# A nanobody on the tryptophan loop of a SinR family protein

The most distinctive feature of this site is a tryptophan, a broad, flat aromatic residue in a loop of the target. The target is a SinR family protein from Acinetobacter, and the sequence below may be just one domain of it. The binder is a nanobody, a single antibody domain that binds mainly through three loops called CDRs. Every structure here is modelled, and every verdict on binding comes from a prediction model's view of the interface, not from the lab.

Target sequence: MAVYSISYDLYKEGQSYEALIKELKSFDSWCHLMKSYWLISTPKSADEIYEKLNKHLDKNDHVLVLQASKDFRGWLSLKGCDWIQEHI

Starting binder sequence: QVQLVETGGGLVQAGGSLRLSCAASGNLDDVVGLGWFRQAPGKQRELVAAISFFGDTKYADSVKGRFTISRDNTKGSVYLQMNSLKPEDTAVYYCAARDSSPDDPPRFYWGRGTQVTVSS

Here is the predicted structure of the unmutated complex.
């Protein structure tokens, strides 16, 4: 199991992203930290995660999947802090 | 719903120290920080110190080096150690919890306040 950060930039506001959100929530453990920034915990590789997400994105959309490390700092909600401490 | 209860206020001579405590209870899941504000009579309520759940801190310039905000291992307990107190520190001190919503102005939950009086 490893923790991955997932960031995205969708080209237009009116573009549907319901399928992307459903895919992100399909991982067993996830945390929606910011508007376009999620953490997930999964045995999958970054490439496997990217392939699952990219199915729902247009050619103009941007997405990044990066493995998170234990070296982190932030100012965020208690719920987000607890999730990170539990899974990372 | 967040409830905040302050303790530790009182009367102290200039140069003295006080330690304020705050117990926060209720659902803190969407709170992004805890802190202390103060309000002197006729003045606006001002930030004194804030702390994140990872331990980052912020201080008003007027209290840097004299006041220390801290948390214990519990999620809702926050403290303000006030050293080298001055008469200008006299105010009602309020414990505050900042909501995670992106509202402008930010939303806070407030305690009832505790009086700190510094005599010369």
């Amino acid at each position: 199991m490893a923790v991955y950060s997932i960031s995205y930039d969708l080209y237009k506001e009116g573009q549907s992203y319901e399928a992307l959100i459903k895919e992100l929530k399909s991982f067993d453990s996830w945390c929606h930290l910011m508007k376009s920034y999620w953490l997930i915990s999964t045995p999958k590789s970054a490439d496997e995660i990217y392939e699952k997400l990219n199915k729902h994105l247009d050619k103009n959309d941007h997405v990044l999947v990066l493995q998170a490390s234990k070296d982190f700092r932030g100012w965020l909600s208690l719920k987000g802090c607890d999730w990170i401490q539990e899974h990372i | 719903q967040v409830q905040l209860v302050e303790t530790g206020g009182g009367l102290v001579q200039a140069g003295g120290s006080l330690r304020l405590s705050c117990a926060a209870s209720g659902n803190l899941d969407d709170v992004v920080g805890l802190g202390w504000f103060r309000q002197a009579p006729g003045k606006q309520r001002e930030l004194v110190a804030a702390i994140s759940f990872f331990g980052d801190t912020k201080y008003a310039d007027s209290v840097k080096g004299r006041f220390t905000i801290s948390r214990d291992n519990t999620k809702g307990s926050v403290y303000l150690q006030m050293n080298s107190l001055k008469p200008e520190d006299t105010a009602v001190y309020y414990c505050a919890a900042r909501d995670s919503s992106p509202d402008d102005p930010p939303r806070f939950y407030w305690g009832r306040g505790t009086q700190v009086t510094v005599s010369s």

Residues are numbered sequentially along each chain, not by an antibody scheme.

## The site and the starting interface

The tryptophan is target Trp75. In the starting model, binder residues Ala50, Ser52, Asp56 and Lys58, all in CDR2, pack against it. Asp56 also forms a salt bridge with target Arg73. Nearby, binder Phe53 and Phe54 cover a more greasy patch that includes target Leu78 and Cys81. CDR1 runs alongside, with backbone hydrogen bonds from binder Asp29 and Val31 to target Lys79 and Leu78.

## CDR2 over the tryptophan and the greasy patch

The first design combines Phe53Tyr/Thr57Leu. Scoring Phe53Tyr/Thr57Leu suggests poorer binding to the target than the starting design, which remains the best design so far. Phe53 packs on target Leu78 and Cys81, while Thr57 only grazes Trp75. The model offers no settled pose for the variant. Tyrosine's added hydroxyl may suit this greasy patch less well, though the two changes cannot be separated.

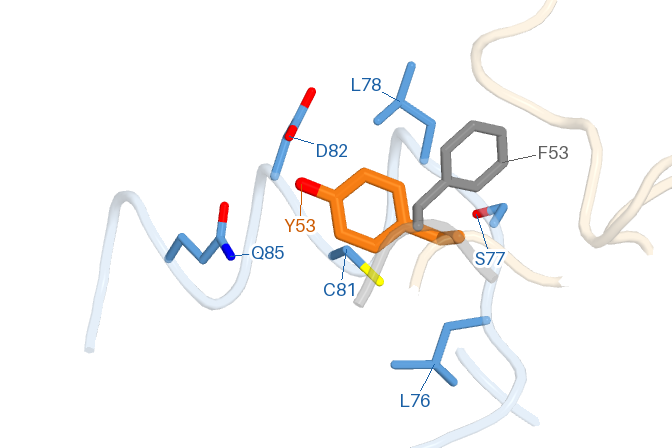
Phe53Tyr in close-up, with the old side chain in gray, the new one in orange and target residues including Leu78 and Cys81 in blue. Throughout, dashed lines are the polar contacts of just the one model drawn; only those that persist from model to model count as bonds in the text.

Next come two neighbors on the tryptophan. Ala50Ile/Ser52His may render the binder, relative to the best design so far, less potent at binding the target, so the start is kept. Both original side chains are small and pack on Trp75. The variant's placement is uncertain, but two larger side chains may crowd the space beside the ring.

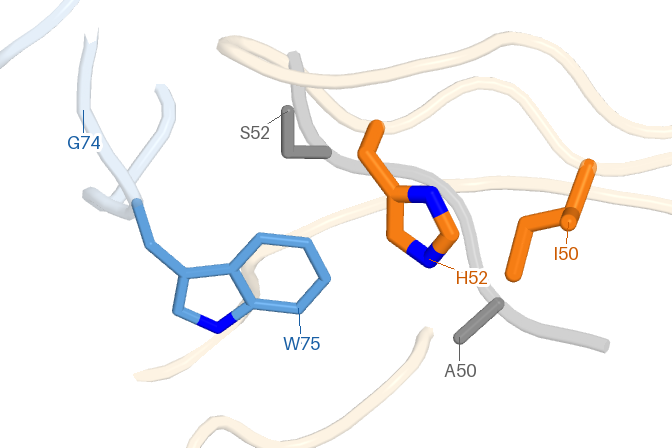
Ala50Ile and Ser52His in close-up, with target Gly74 and Trp75.

For the Leu28Arg/Phe54Gly variant, the predicted strength of binding shrinks, and the start stays in place. Leu28, in CDR1, lies at the margin of target Leu78. Phe54 does much more, packing on target Phe72, Gly74, Cys81 and Gln85. Glycine has no side chain to replace that cover, a likely part of the loss, but the new contacts are not confidently modelled and the arginine may also contribute.

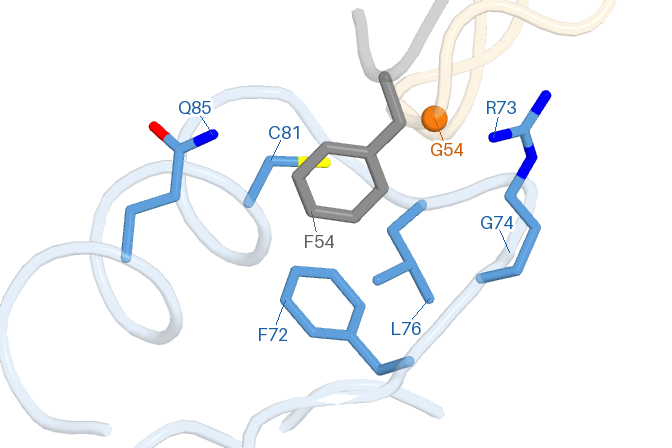
Phe54Gly in close-up, with target residues including Phe72, Gly74, Cys81 and Gln85.

The following design tests Ser52His alone. The Ser52His form of the binder is predicted to grip the target less tightly than the best design so far, still the start. Here the loss belongs to a single change. Ser52 packs on Trp75, and the bulkier histidine may not fit as well, although the model does not show confidently where it goes.

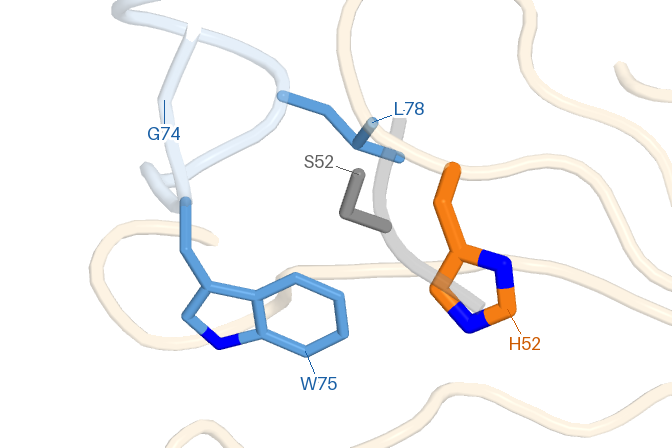
Ser52His in close-up, with target Gly74, Trp75 and Leu78.

Ser52Arg/Asp56Glu leaves the binder a weaker binder by prediction, and it is set aside. Glutamate keeps the negative charge that Asp56 uses to pair with target Arg73, but its side chain is longer. Arginine puts a large, charged group where small Ser52 met Trp75. Either could disturb the fit, and without a confident pose the contacts cannot say which does.

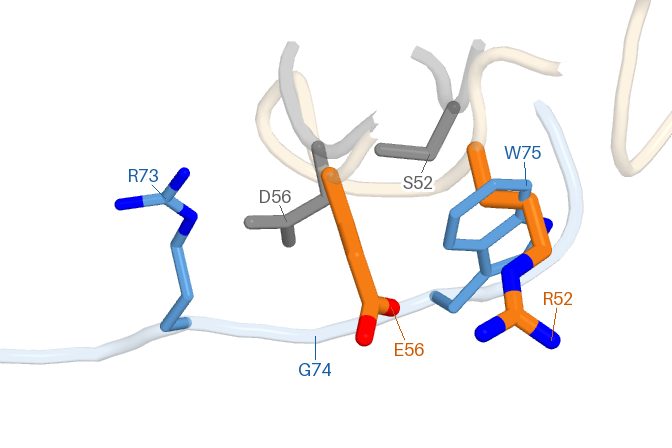
Ser52Arg and Asp56Glu laid onto the earlier design's pose, with target Arg73, Gly74 and Trp75.

Scoring Ala50Ile/Phe54Leu suggests better binding to the target, and this pair is carried forward as the best design so far. Ile50 still packs on Trp75, and binder Val32 now packs there too. Leu54 keeps contact with target Phe72, Gly74 and Cys81 but gives up Gln85. More greasy surface around the tryptophan may help, though the gain belongs to the pair, not to either change alone.

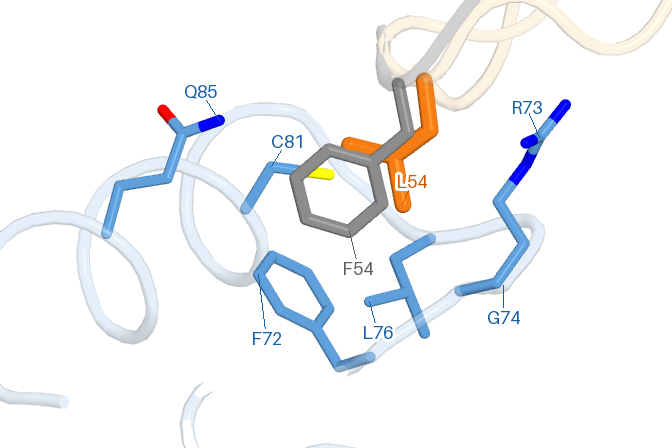
Phe54Leu in close-up, with target residues including Phe72, Gly74 and Cys81.

Ile50Val/Ser52Arg may render the binder, relative to the best design so far, far less potent at binding the target, so Ile50 and Ser52 stay. Both pack on Trp75 before the change. Valine is only slightly smaller than isoleucine, whereas arginine is much larger than serine and charged. The arginine may be the greater burden, but the pair was tested together and its pose is unclear.

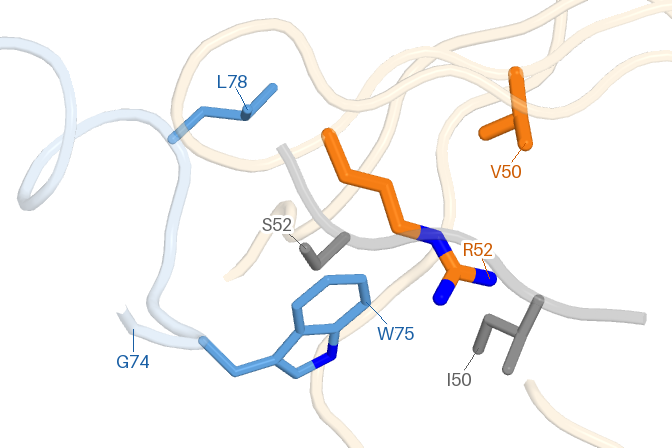
Ile50Val and Ser52Arg in close-up, with target Gly74, Trp75 and Leu78.

## Along the helix and beside the arginine

For the Val31Ile variant, the predicted strength of binding persists at about the same level, and the best design so far is unchanged. Residue 31 meets target Leu78 through a backbone-to-backbone hydrogen bond, which is present before and after. Since the side chain makes no listed contact, one extra carbon group probably matters little.

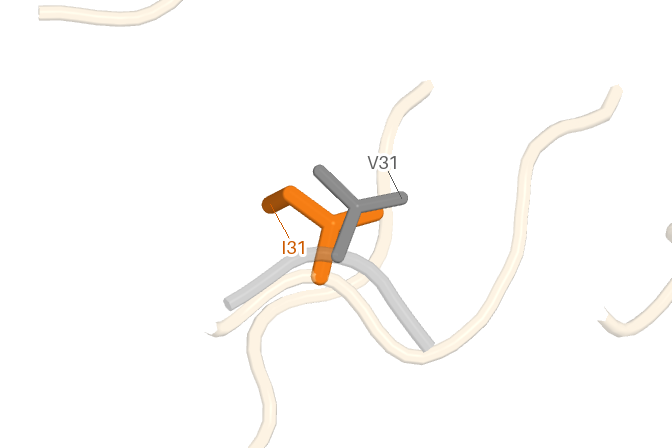
Val31Ile in close-up, with no target residue near enough to be drawn.

The Phe53Asp/Asp56Leu form of the binder is predicted to grip the target far less tightly, and it is dropped. Phe53 packs on greasy Leu78, a poor partner for a charged aspartate. Asp56 pairs with Arg73 and packs on Trp75, and leucine cannot carry the charge. Each swap may hurt, but their shares are unknown and no reliable pose emerges.

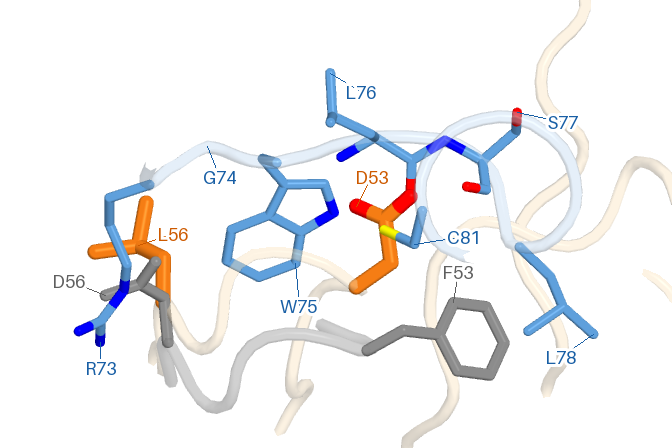
Phe53Asp and Asp56Leu laid onto the earlier design's pose, with target residues including Arg73, Trp75 and Leu78.

Val31Tyr/Asp56Ile leaves the binder a much weaker binder, the model predicts, and the best design so far holds. Isoleucine, like leucine, cannot form the salt bridge to target Arg73, which probably costs binding. Tyrosine is also far larger than the valine in CDR1, so it may share the blame. The variant's own contacts are not resolved.

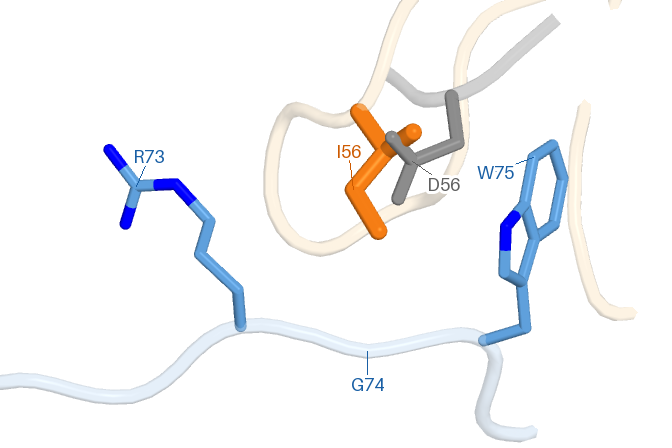
Asp56Ile in close-up, with target Arg73, Gly74 and Trp75.

Scoring Leu28Gly suggests far poorer binding to the target, so Leu28 is retained. This is a single change, and the loss is its own. In the best design so far, Leu28 packs on target Leu78, one greasy side chain against another. Glycine has nothing to offer in its place, which may explain the drop, though the variant's pose is uncertain.

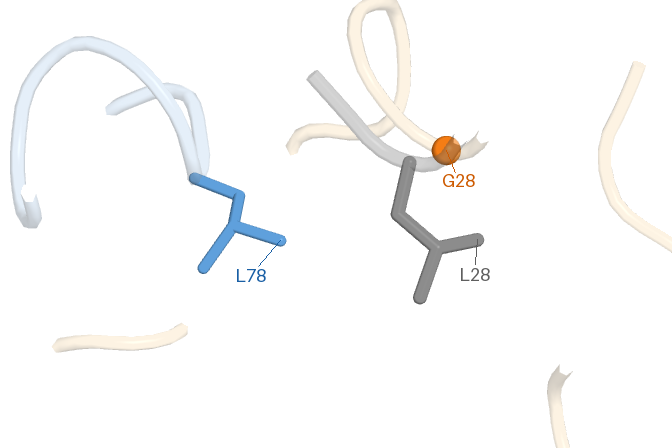
Leu28Gly laid onto the earlier design's pose, with target Leu78.

Asp29Asn/Val31Leu may render the binder, relative to the best design so far, about equally potent at binding the target, and it is not carried forward. Residue 29 keeps its backbone hydrogen bond to target Lys79 and its packing there, and residue 31 keeps its backbone bond to Leu78. With the listed contacts intact, an even result seems reasonable.

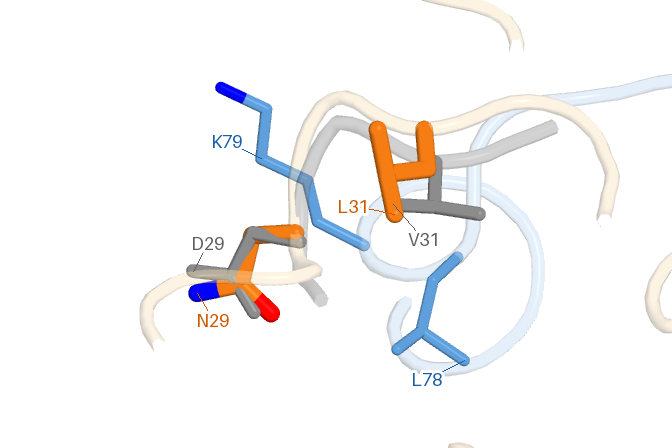
Asp29Asn and Val31Leu in close-up, with target Leu78 and Lys79.

## CDR3 near the target's strand

For the Thr57Ser/Asp99Tyr variant, the predicted strength of binding grows by a large margin, and both changes join the best design so far. Ser57 grazes Trp75 just as Thr57 did, and residue 99, in CDR3, has no steady target contact before or after. What appears instead is packing by binder Pro102 on target His32 and Met34, while Leu54 loses Phe72. The new CDR3 contact may help, but how the changes bring it about is not evident, nor is which one matters more.

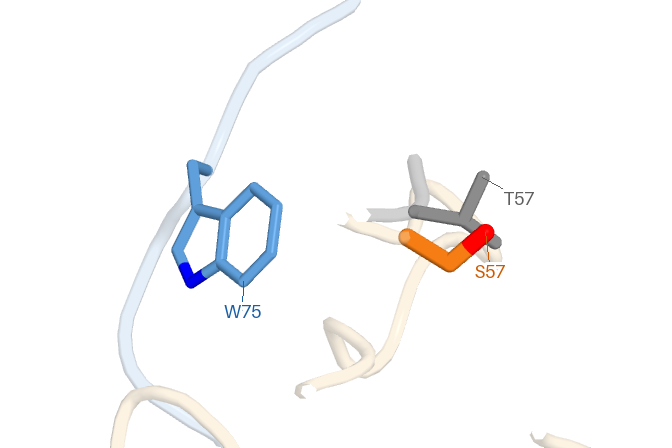
Thr57Ser in close-up, with target Trp75.

## The tryptophan and arginine again

The Gly33Leu form of the binder is predicted to grip the target far less tightly, so glycine stays. Gly33, in CDR1, scarcely meets Trp75, whereas Leu33 packs on it. Yet the backbone hydrogen bond from binder Leu54 to target Arg73 disappears. The bulkier side chain may push the neighboring loop out of place, a cost that the added packing does not repay.

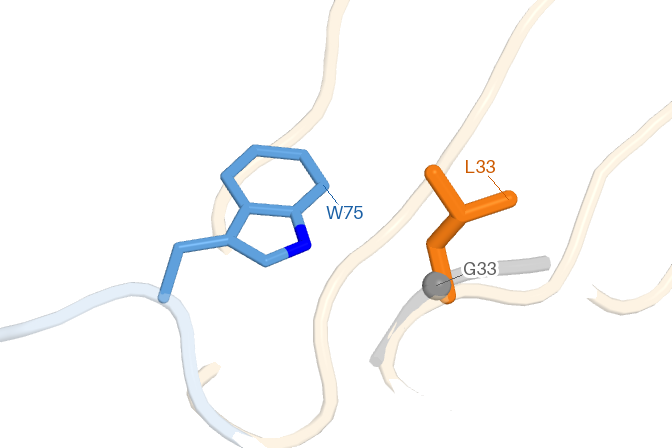
Gly33Leu in close-up, with target Trp75.

Asp56Gln/Asp103Leu leaves the binder a much weaker binder by prediction, and it is not kept. Gln56 still packs on target Arg73 and Trp75 but, being uncharged, loses the salt bridge. Leu103 gives up a faint contact with His32, while Leu54 gains packing on Phe72 and Arg73. The lost charge pairing is a plausible cause, with the CDR3 change an unresolved second.

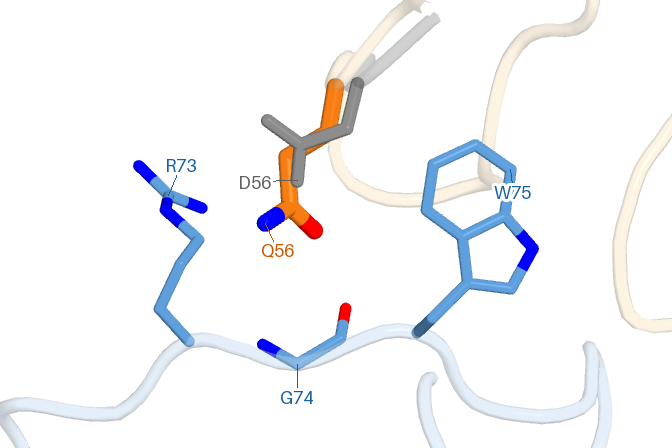
Asp56Gln in close-up, with target Arg73, Gly74 and Trp75.

Scoring Leu54Phe/Asp56Asn suggests poorer binding to the target, and the best design so far keeps Leu54 and Asp56. On contacts alone this is surprising. Phe54 packs on Phe72, Gly74, Cys81 and Gln85, where Leu54 packs only on Cys81, and it keeps the backbone hydrogen bond to Arg73. Asn56 stays on Trp75 and hydrogen-bonds to Arg73 and to the backbone of Gly74, but the salt bridge is gone. Losing that charge pairing may outweigh the gains.

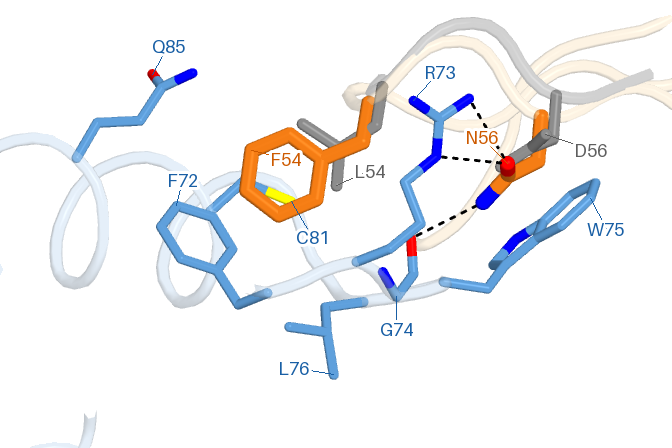
Leu54Phe and Asp56Asn in close-up, with target residues including Phe72, Arg73, Trp75 and Cys81.

Ser52Ile may render the binder, relative to the best design so far, far less potent at binding the target, and serine remains. Greasy isoleucine might seem a natural partner for Trp75, where Ser52 packs. But it is larger than serine, as histidine and arginine are, so limited room is a reasonable guess. The variant's pose is not confident enough to confirm it.

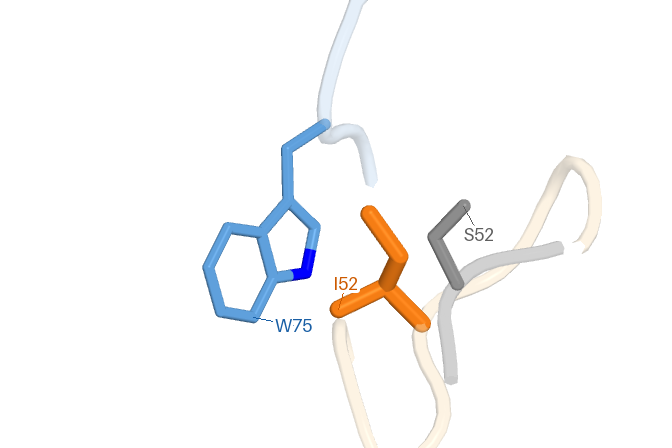
Ser52Ile in close-up, with target Trp75.

## Within CDR3

For the Ser101Pro variant, the predicted strength of binding grows, and the change is carried forward. Residue 101 sits in CDR3, next to Pro102, and has no steady target contact in either form, so the contacts do not explain the gain. Proline restricts the backbone, and a stiffer loop may be part of the answer.

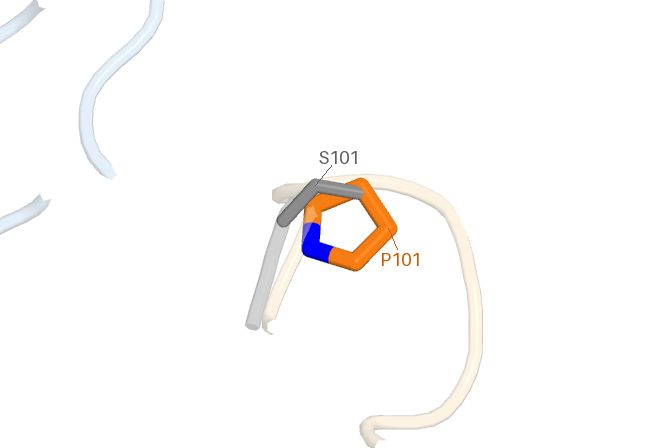
Ser101Pro in close-up, with no target residue near enough to be drawn.

## The resulting binder

The overall best design carries Ala50Ile, Phe54Leu, Thr57Ser, Asp99Tyr and Ser101Pro, and its predicted binding is far better than the start's.

Final binder sequence: QVQLVETGGGLVQAGGSLRLSCAASGNLDDVVGLGWFRQAPGKQRELVAIISFLGDSKYADSVKGRFTISRDNTKGSVYLQMNSLKPEDTAVYYCAARYSPPDDPPRFYWGRGTQVTVSS

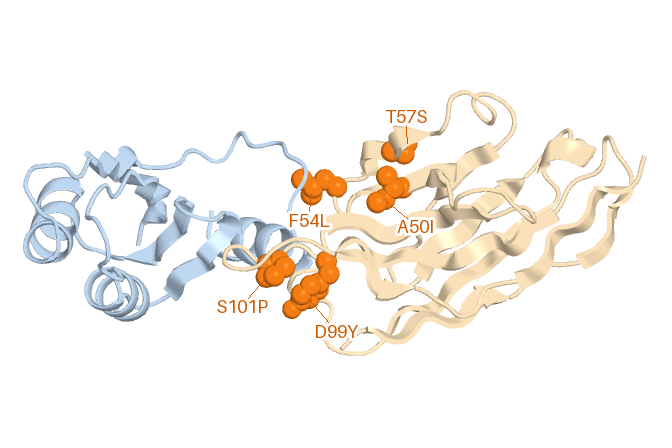
The whole final complex, with the target in pale blue, the binder in pale orange and the side chains that differ from the start as orange spheres.

## What this target wants from a binder

The predictions favor a CDR2 that fits closely around target Trp75. Position 52 should stay small: serine is preferred to histidine and isoleucine when each is tested alone, and the arginine pairs also do poorly. Isoleucine at 50 and leucine at 54 do well together, but their separate worth is unknown. Glycine at 33 is favored over leucine, even though leucine touches the tryptophan.

Position 56 wants a negative charge for target Arg73, and aspartate is the safest choice. Every replacement fares worse, including glutamate, although each was tested alongside another change. Near target Leu78, the predictions favor greasy side chains: leucine at 28, where glycine alone is costly, and phenylalanine at 53, where tyrosine and aspartate do poorly in pairs. Position 31 works through its backbone and tolerates isoleucine, and leucine also passes when paired with Asp29Asn.

In CDR3, Pro102 offers useful packing on target His32 and Met34. Tyrosine at 99, tested with serine at 57, and proline at 101 are favored without direct contacts to explain them. The things to avoid are bulk at 52 or 33, loss of charge at 56, and loss of greasy cover at 28. More contacts alone do not guarantee a better prediction.